The target is the chaperone modulatory protein CbpM. The site is a mostly helical surface with adjoining loops, where acidic side chains surround nonpolar patches.

Target sequence: MSSTLIVQLDMRTLCQEADVTAECVIEIVEHGIVEPSGRTPEDWLFDDQAPLVTKRAVKLHQELELEWEGVALALELLQEVQQLRSENSMLKQRLGRFIQL

Starting antibody Fv: VH: QVQLVQSGAEVKKPGASVKVSCKASGYTSTRDFAHWVRQAPGQGLEWVGWIFVLRGYPFYAQKFRGRVTMTRDTSISTAYMELSRLRSDDTAVYYCARRGKHSPSGYLKYWGRGTLVTVSS VL: QAVLTQPPSVSGAPGQRVTISCTGSSSNTGDILPVHWYQQLPGTAPKLLIYGNNNRPSGVPDRFSGSKSGTSASLAITGLQAEDEADYYCQSPLSSGLDYVFGGGTQLTVL

This is the structural model for those sequences.
């Protein structure tokens, strides 16, 4: 389980898997939504989560008609809400152990 | 309203180079792509490539790789396309274009009037 | 190298409906990328007519419509008028690549 192959996708493969143009990927990278390694789009390498994040970003952009700055903010806020909910659940479990006993 | 103003017509000999300019007005963002599309007399549209204006990242159609160079000067809102080693079949109108912002993307909404480049032996 | 195939010409009488097809190669084009349409009047630059398969930009009459099924797209013009006499191009970006691809163009003649 611990010895997994690290999947790295180039621009062409990401565009194909997420059904987006290179222009869309460049915008998503410029707004910090996805962070590849490499200096230029020709050399960019993305991890295996990049297609999912790209699809989510495009869906928000299309369905909410947000500018890319708004998409980036929305994704950041959604991540923070999930983190806070996880922390709240953990804190409630700690309180439950004290109170029920 | 976005307007694209291109440089004037050019007449060149085979083997020379040409550099066409495209100045954008009514446009405030450098996070955009300047496209170039050509049309030979009596022929269809042929995409040449694009340049990402902010970073200067170019991408060229396979047919033109090695002969085309796209650049920009953000201080004057101008994109350039240079085509080298000209041949008679490079005679065409060269359009600059900018994409639309609505999804789904990948379409060209704003077009220059074109620059005629004539290559005559 | 993907190819978008259009008929070289179509014609219709005033008031009629015409359609222009645009068919992609299934091997290279990806299966769901949108198709866009442009009108080019004689001596002018192309003008966006339809984007995203079926969306009309502001200022385009509602007698122009687009559709797509699989690798085949269609532009329909109803209530054909003399000023519709022009060349029409389909275009799509490729899912596998970074290229924009235009169809070969269709010359519409109004009889």
């Amino acid at each position: 389980m611990s010895s997994t192959l690290i999947v790295q996708l180039d621009m062409r493969t990401l565009c194909q898997e997420a059904d987006v143009t290179a222009e869309c990927v460049i915008e998503i990278v410029e707004h910090g939504i996805v962070e590849p390694s490499g200096r230029t789009p020709e050399d960019w390498l993305f991890d295996d989560q990049a297609p999912l994040v790209t699809k989510r970003a495009v869906k928000l952009h299309q369905e909410l008609e947000l500018e890319w700055e708004g998409v980036a903010l929305a994704l950041e806020l959604l991540q923070e809400v999930q983190q806070l909910r996880s922390e709240n659940s953990m804190l409630k479990q700690r309180l439950g152990r004290f109170i029920q006993l | 309203q976005v307007q694209l103003v291109q440089s004037g017509a050019e007449v060149k000999k085979p083997g020379a180079s040409v550099k066409v300019s495209c100045k954008a007005s009514g446009y405030t963002s450098t996070r955009d792509f300047a496209h170039w599309v050509r049309q030979a007399p009596g022929q269809g549209l042929e995409w040449v490539g694009w340049i990402f204006v902010l970073r200067g990242y170019p991408f060229y159609a396979q047919k033109f790789r090695g002969r085309v160079t796209m650049t920009r000067d953000t201080s004057i809102s101008t994109a350039y396309m240079e085509l080298s080693r000209l041949r008679s079949d490079d005679t065409a109108v060269y359009y600059c274009a900018r994409r639309g912002k609505h999804s789904p993307s990948g379409y060209l909404k704003y077009w220059g009037r074109g620059t005629l480049v004539t290559v005559s032996s | 190298q993907a190819v978008l195939t259009q008929p070289p010409s179509v014609s219709g009488a005033p008031g009629q409906r015409v359609t222009i097809s645009c068919t992609g190669s299934s091997s290279n084009t990806g299966d769901i990328l949108p198709v866009h349409w442009y009108q080019q009047l004689p001596g002018t630059a192309p003008k966006l007519l339809i984007y995203g398969n079926n969306n009309r930009p502001s200022g385009v009459p509602d007698r122009f419509s687009g559709s797509k099924s699989g690798t085949s797209a269609s532009l329909a013009i109803t209530g054909l008028q003399a000023e519709d006499e022009a060349d029409y191009y389909c275009q799509s970006p490729l899912s596998s690549g970074l290229d924009y691809v235009f169809g070969g163009g269709t010359q519409l003649t109004v009889l």

Numbering runs sequentially along each chain, without an antibody scheme. Initially, heavy-chain aromatic rings cover target Ile26, while heavy-chain arginines pair with target Glu23, Glu27 and Glu30. All structures and binding effects here are computed, not measured. Each candidate is compared with the template, the best design so far.

## Candidate 1

What happens when two rings become charges, in heavy-chain F33R/light-chain Y100E?

Prediction: The modelled interface deteriorates sharply. Heavy-chain Phe33 covers target Glu23 and Ile26, and light-chain Tyr100 hydrogen-bonds to that glutamate. The candidate cannot be placed reliably, so lost packing and repulsion between acids are only plausible causes.

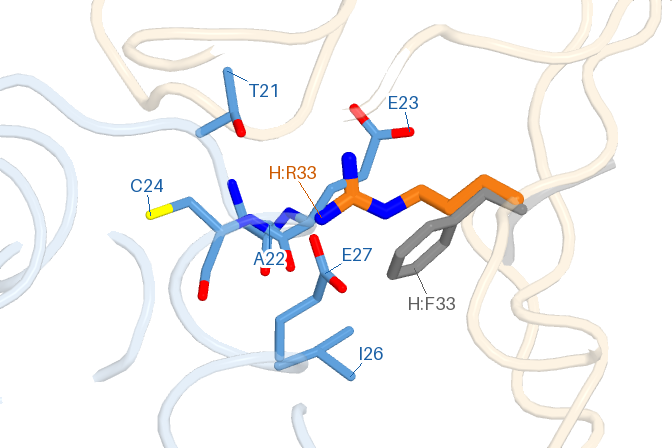
Heavy-chain F33R overlaid on the template's pose near target Glu23 and Ile26, with the old side chain gray, the new orange and target residues blue. Each close-up shows one of several predicted models, with close polar atoms joined by dashes; some don't hold up in repeat predictions, and the text doesn't count them.

## Candidate 2

Can leucine stand in for aromatics, in heavy-chain F52L/Y57L?

Prediction: Predicted affinity falls steeply. In the template, heavy-chain Phe52 rests on target Ile26 and Glu30, and heavy-chain Tyr57 on target Pro41 and Trp44. Leucine may be too small to replace these rings, though no dependable structure emerges to confirm it.

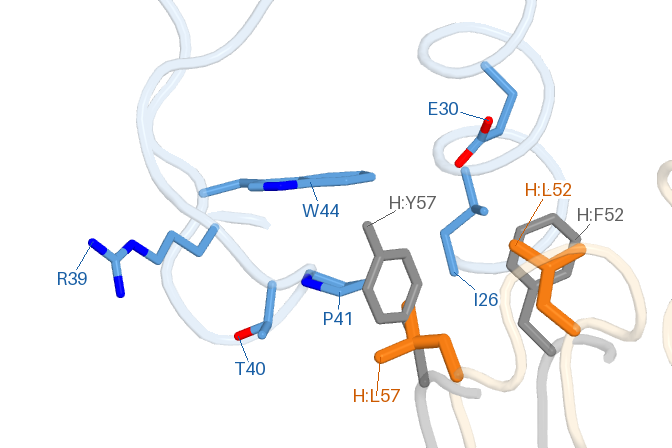
Heavy-chain F52L/Y57L near target Ile26, Glu30, Pro41 and Trp44.

## Candidate 3

What does heavy-chain H102G/light-chain L98W do?

Prediction: The modelled interface improves, and both substitutions enter the template. Where leucine only grazes the surface, light-chain Trp98 spreads over target Met11, Ala22, Pro41 and Glu42. Heavy-chain Gly102 replaces an unengaged histidine and hydrogen-bonds through its backbone to target His61, while heavy-chain Pro104 picks up target Thr21 and Cys24. Either the broader ring or the more flexible loop could help.

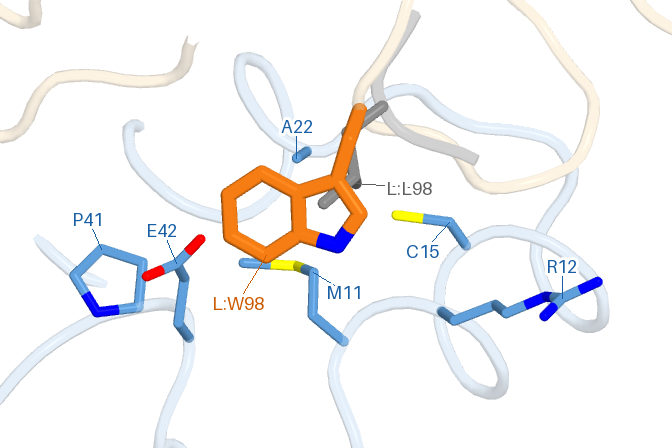
Light-chain L98W among target Met11, Ala22, Pro41 and Glu42.

## Candidate 4

How does heavy-chain R99N/light-chain G97F fare?

Prediction: Predicted affinity falls. Heavy-chain Asn99 loses the arginine's salt bridges to target Glu23 and Glu27. Light-chain Phe97 keeps the glycine's backbone hydrogen bond to target Ala22 and adds packing on target Cys15 and Gln16, so the missing positive charge is the likelier cause.

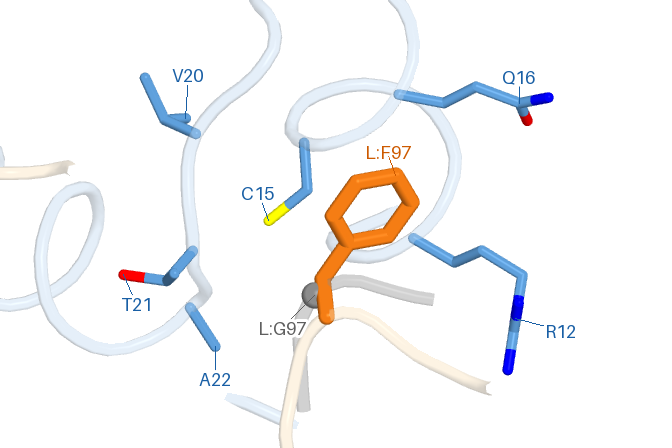
Light-chain G97F beside target Cys15, Gln16 and Ala22.

## Candidate 5

What if histidine returns, in heavy-chain G102H/light-chain I32G?

Prediction: Predicted affinity holds steady, and the template stays. Heavy-chain His102 trades the backbone bond for packing on target His61 and Glu67, and light-chain Gly32 largely releases target Asp19. This hints that light-chain Trp98 matters more in candidate 3, without isolating it.

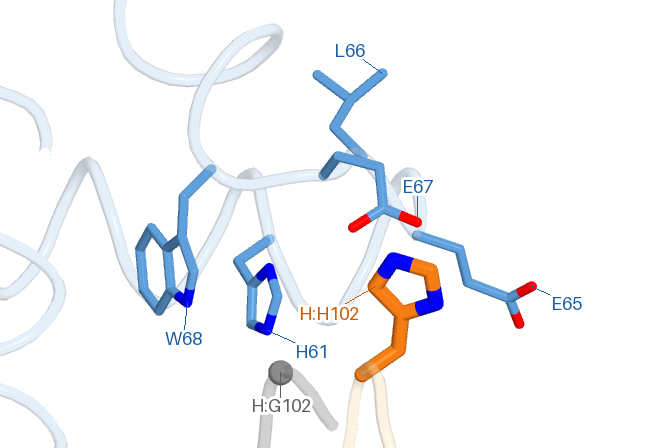
Heavy-chain G102H near target His61 and Glu67.

## Candidate 6

What do two threonines do, in heavy-chain R31T/P104T?

Prediction: Predicted affinity rises, and both are carried forward. Heavy-chain Thr31 exchanges the arginine's contact with target His31 for packing on target Glu27 and Glu30, hydrogen-bonding to the former. Heavy-chain Thr104 still engages target Thr21 and Cys24, but shifts from target His61 and Gln62 to Val58 and Trp68. Heavy-chain Tyr57 also gains a hydrogen bond to target Glu42. Threonine's hydroxyl and methyl groups may suit these mixed surfaces, though neither substitution is tested alone.

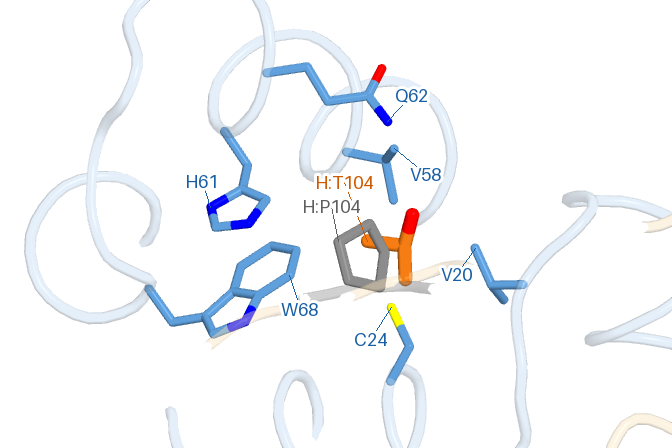
Heavy-chain P104T among target Cys24, Val58 and Trp68.

## Candidate 7

Does added polarity suit light-chain L33T/G97N?

Prediction: The modelled interface deteriorates. Light-chain Thr33 loses the leucine's packing on target Asp19, and light-chain Asn97 loses the backbone bond to target Ala22. Heavy-chain contacts with target Glu42 also thin out, suggesting a wider shift.

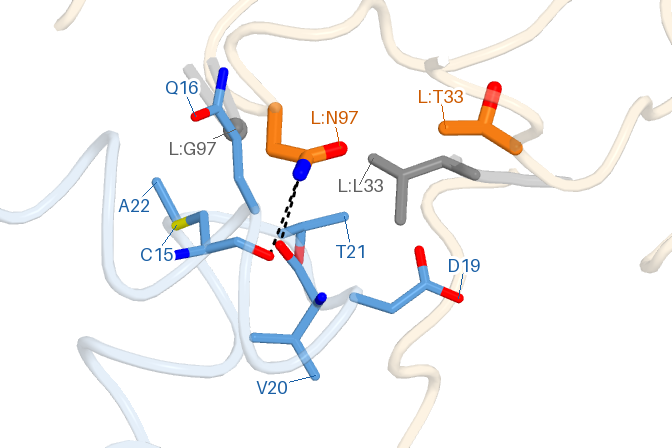
Light-chain L33T/G97N near target Asp19 and Ala22.

## Candidate 8

Are the rings interchangeable in heavy-chain Y57W/light-chain W98F?

Prediction: The modelled interface is about as good, so the template remains. Light-chain Phe98 covers the same residues as tryptophan. Heavy-chain Trp57 gives up the tyrosine's hydrogen bonds to target Glu42 but lies against target Pro41 and Trp44, which may compensate.

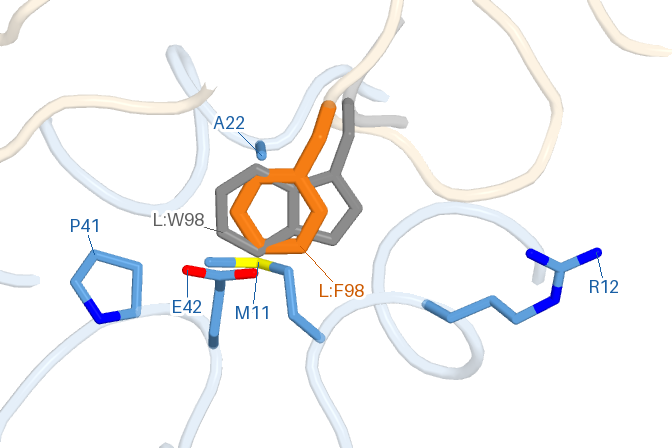
Light-chain W98F beside target Met11, Ala22, Pro41 and Glu42.

## Candidate 9

What about light-chain P93V/W98F?

Prediction: Predicted affinity barely moves, and neither substitution is kept. Light-chain Val93 meets target Thr21 as proline does. Light-chain Phe98 exchanges target Pro41 for Arg12 while retaining its other partners. Similar nonpolar surfaces apparently do similar work.

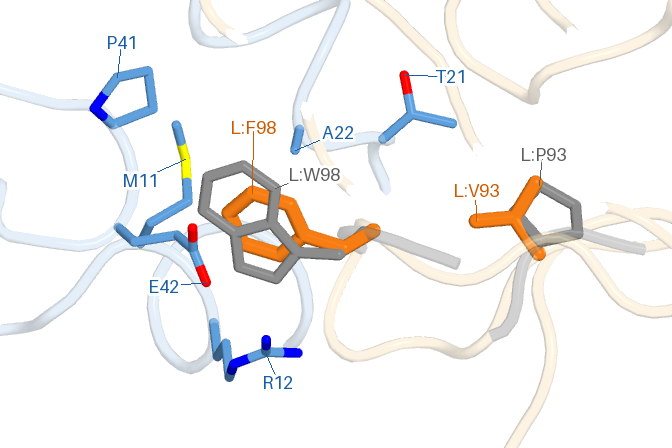
Light-chain P93V/W98F near target Met11, Arg12 and Thr21.

## Candidate 10

What follows from heavy-chain F52T/light-chain G97A?

Prediction: The modelled interface deteriorates greatly. Heavy-chain Thr52 scarcely reaches the ring's partners, target Ile26 and Glu30, and heavy-chain Arg55 loses its salt bridge to that glutamate. Light-chain Ala97 drops the bond to target Ala22. The ring may brace its neighbours, but both substitutions could contribute.

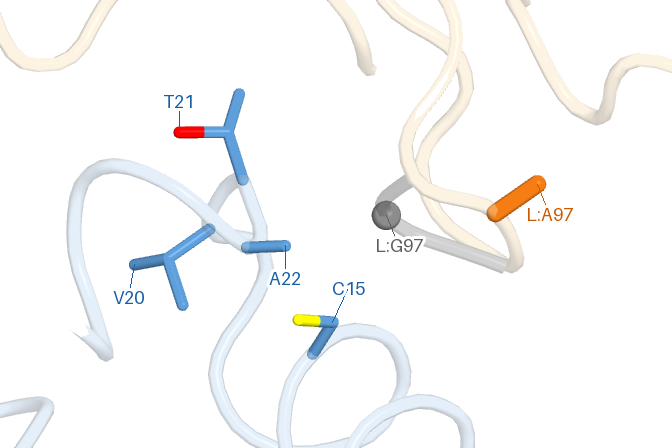
Light-chain G97A beside target Thr21 and Ala22.

## Candidate 11

How is the extra bulk of light-chain S95T/G97Q received?

Prediction: Predicted affinity falls. Light-chain Thr95 makes firmer contact than serine, against target Cys15 and Gln16. However, light-chain Gln97 forfeits the bond to target Ala22, and heavy-chain Tyr57 loses one to target Glu42, probably outweighing the gain.

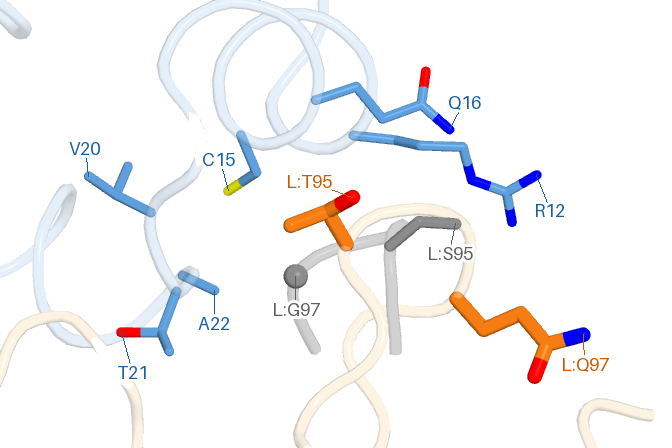
Light-chain S95T/G97Q near target Cys15, Gln16 and Ala22.

## Candidate 12

What do an amide and an acid bring, in heavy-chain Y57N/light-chain S96E?

Prediction: The modelled interface deteriorates. Heavy-chain Asn57 only brushes target Pro41, whereas tyrosine spans target Thr40 to Glu42. Light-chain Glu96 touches target Arg12 as serine does, without a salt bridge, so the missing ring seems responsible.

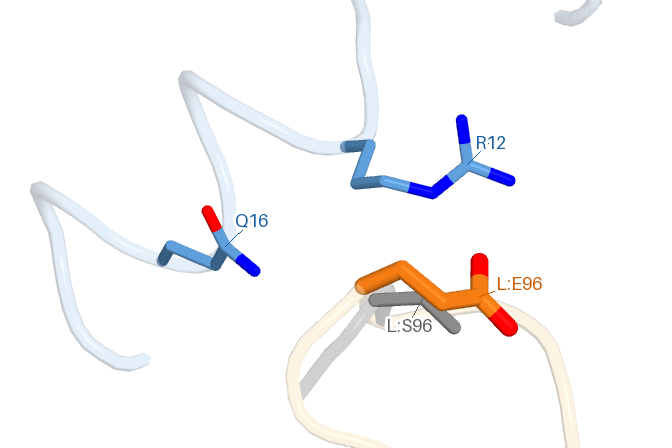
Light-chain S96E beside target Arg12 and Gln16.

## Candidate 13

Where does heavy-chain Y57W/light-chain N55K lead?

Prediction: Predicted affinity stays level, leaving the template in place. Heavy-chain Trp57 again settles on target Pro41 and Trp44, and neither residue at light-chain position 55 engages the target. Tryptophan therefore looks like a workable alternative to tyrosine.

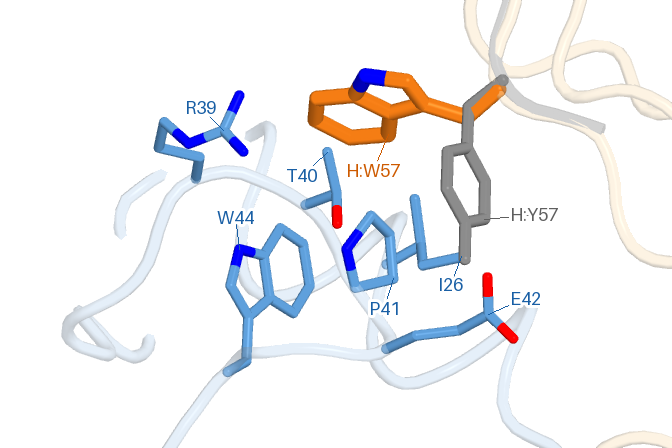
Heavy-chain Y57W near target Pro41, Glu42 and Trp44.

## Candidate 14

Does light-chain S96N/W98F shift the balance?

Prediction: The modelled interface is essentially unchanged, and the template stands. Light-chain Asn96 preserves the contact with target Arg12, and light-chain Phe98 preserves the tryptophan's packing, again suggesting that a smaller ring suffices.

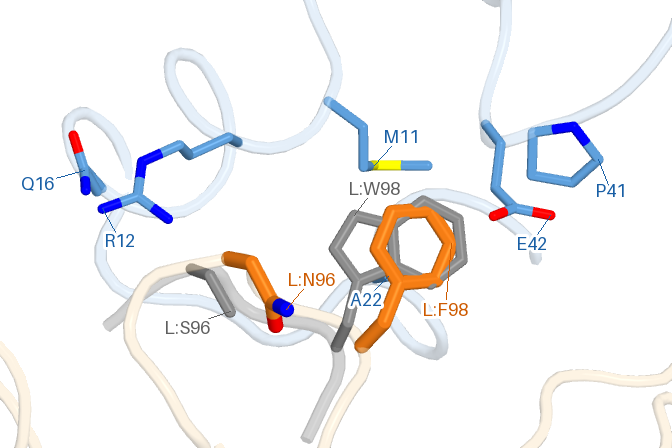
Light-chain S96N/W98F near target Met11, Arg12 and Pro41.

## Candidate 15

How does the acidic helix respond to heavy-chain T31N/F33K?

Prediction: Predicted affinity falls a long way. In the template, heavy-chain Thr31 hydrogen-bonds to target Glu27, and heavy-chain Phe33 covers target Glu23, Ile26 and Glu27. The candidate's placement is too uncertain to interpret, but as in candidate 1, positive charge may be a poor replacement for a ring.

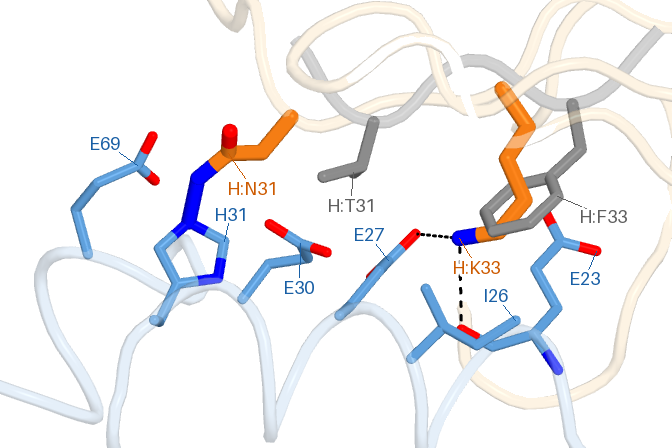
Heavy-chain T31N/F33K near target Glu23, Ile26 and Glu27.

## Candidate 16

What comes of heavy-chain V53N/K101R?

Prediction: Predicted affinity is much the same, and the template is retained. Neither position holds a consistent contact with the target before or after, which fits the outcome.

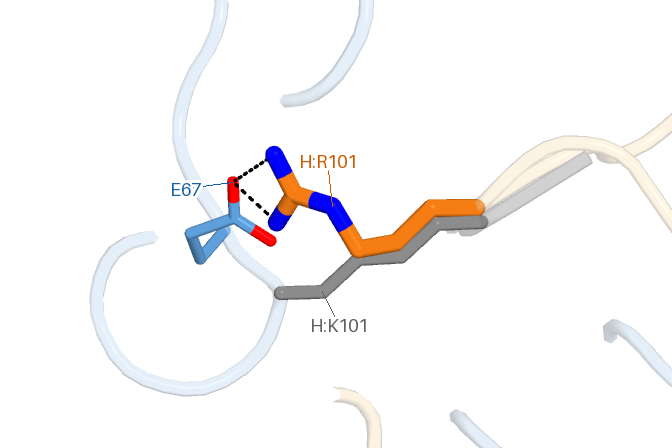
Heavy-chain K101R with target Glu67.

## Candidate 17

Can polar groups replace nonpolar ones in heavy-chain L54N/F59K?

Prediction: The modelled interface holds level, without displacing the template. Heavy-chain Asn54 loses the leucine's contact with target Glu30, while heavy-chain Lys59 turns packing on target Glu42 into a salt bridge. Heavy-chain Thr30 adds hydrogen bonds to target His31 and Glu69. Gains and losses seem to cancel.

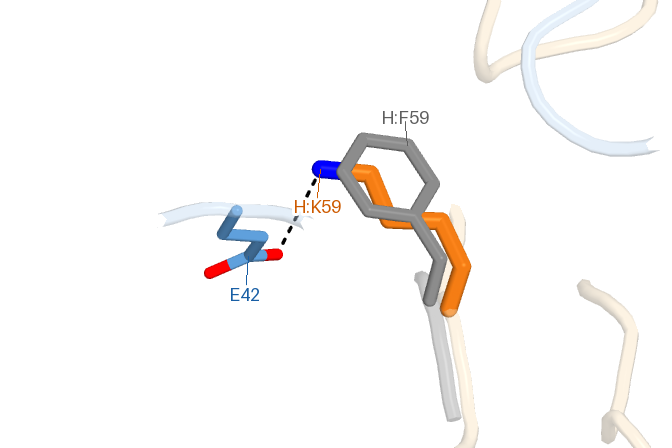
Heavy-chain F59K beside target Glu42.

## Candidate 18

What happens when two glycines grow, in heavy-chain G102Y/light-chain G97K?

Prediction: Predicted affinity changes little, and neither substitution is adopted. Heavy-chain Tyr102 replaces its bond to target His61 with packing, and hydrogen-bonds to the backbone of target Glu65. Light-chain Lys97 forms a salt bridge with target Asp19 and keeps the bond to target Ala22. Reduced packing by heavy-chain Tyr57 may offset these additions.

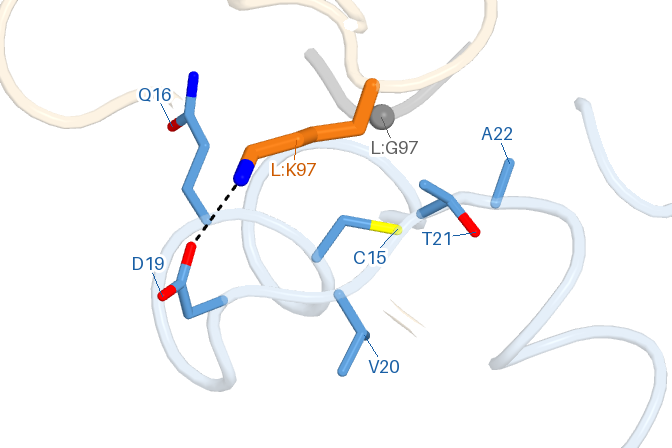
Light-chain G97K near target Cys15, Asp19 and Ala22.

## What CbpM wants from a binder

Candidate 6 is the best overall, with predicted affinity far above the start. It carries heavy-chain R31T/H102G/P104T and light-chain L98W.

Final design: VH: QVQLVQSGAEVKKPGASVKVSCKASGYTSTTDFAHWVRQAPGQGLEWVGWIFVLRGYPFYAQKFRGRVTMTRDTSISTAYMELSRLRSDDTAVYYCARRGKGSTSGYLKYWGRGTLVTVSS VL: QAVLTQPPSVSGAPGQRVTISCTGSSSNTGDILPVHWYQQLPGTAPKLLIYGNNNRPSGVPDRFSGSKSGTSASLAITGLQAEDEADYYCQSPLSSGWDYVFGGGTQLTVL

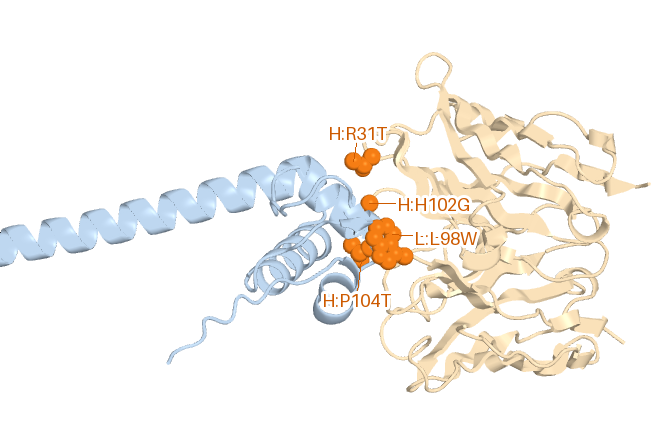
The final complex, with the target pale blue, the binder pale orange and side chains that differ from the start as orange spheres.

The predictions favor an aromatic core of heavy-chain Phe33, Trp50 and Phe52 over target Ile26. Around it, the target's acids take complementary partners: heavy-chain Arg99 and Arg55 supply salt bridges, while heavy-chain His35 and light-chain Tyr100 hydrogen-bond to target Glu23.

They also favor rings near target Pro41: tyrosine or tryptophan at heavy-chain 57, and tryptophan or phenylalanine at light-chain 98. Compact threonines at heavy-chain 31 and 104 are favored as a pair. Light-chain 97 should keep its backbone bond to target Ala22, as glycine, lysine and phenylalanine do in these models.

Because the substitutions come in pairs, individual roles remain inferences. Still, the predictions argue against removing the rings at heavy-chain 33, 52 or 57, neutralizing heavy-chain Arg99, or placing alanine, asparagine or glutamine at light-chain 97.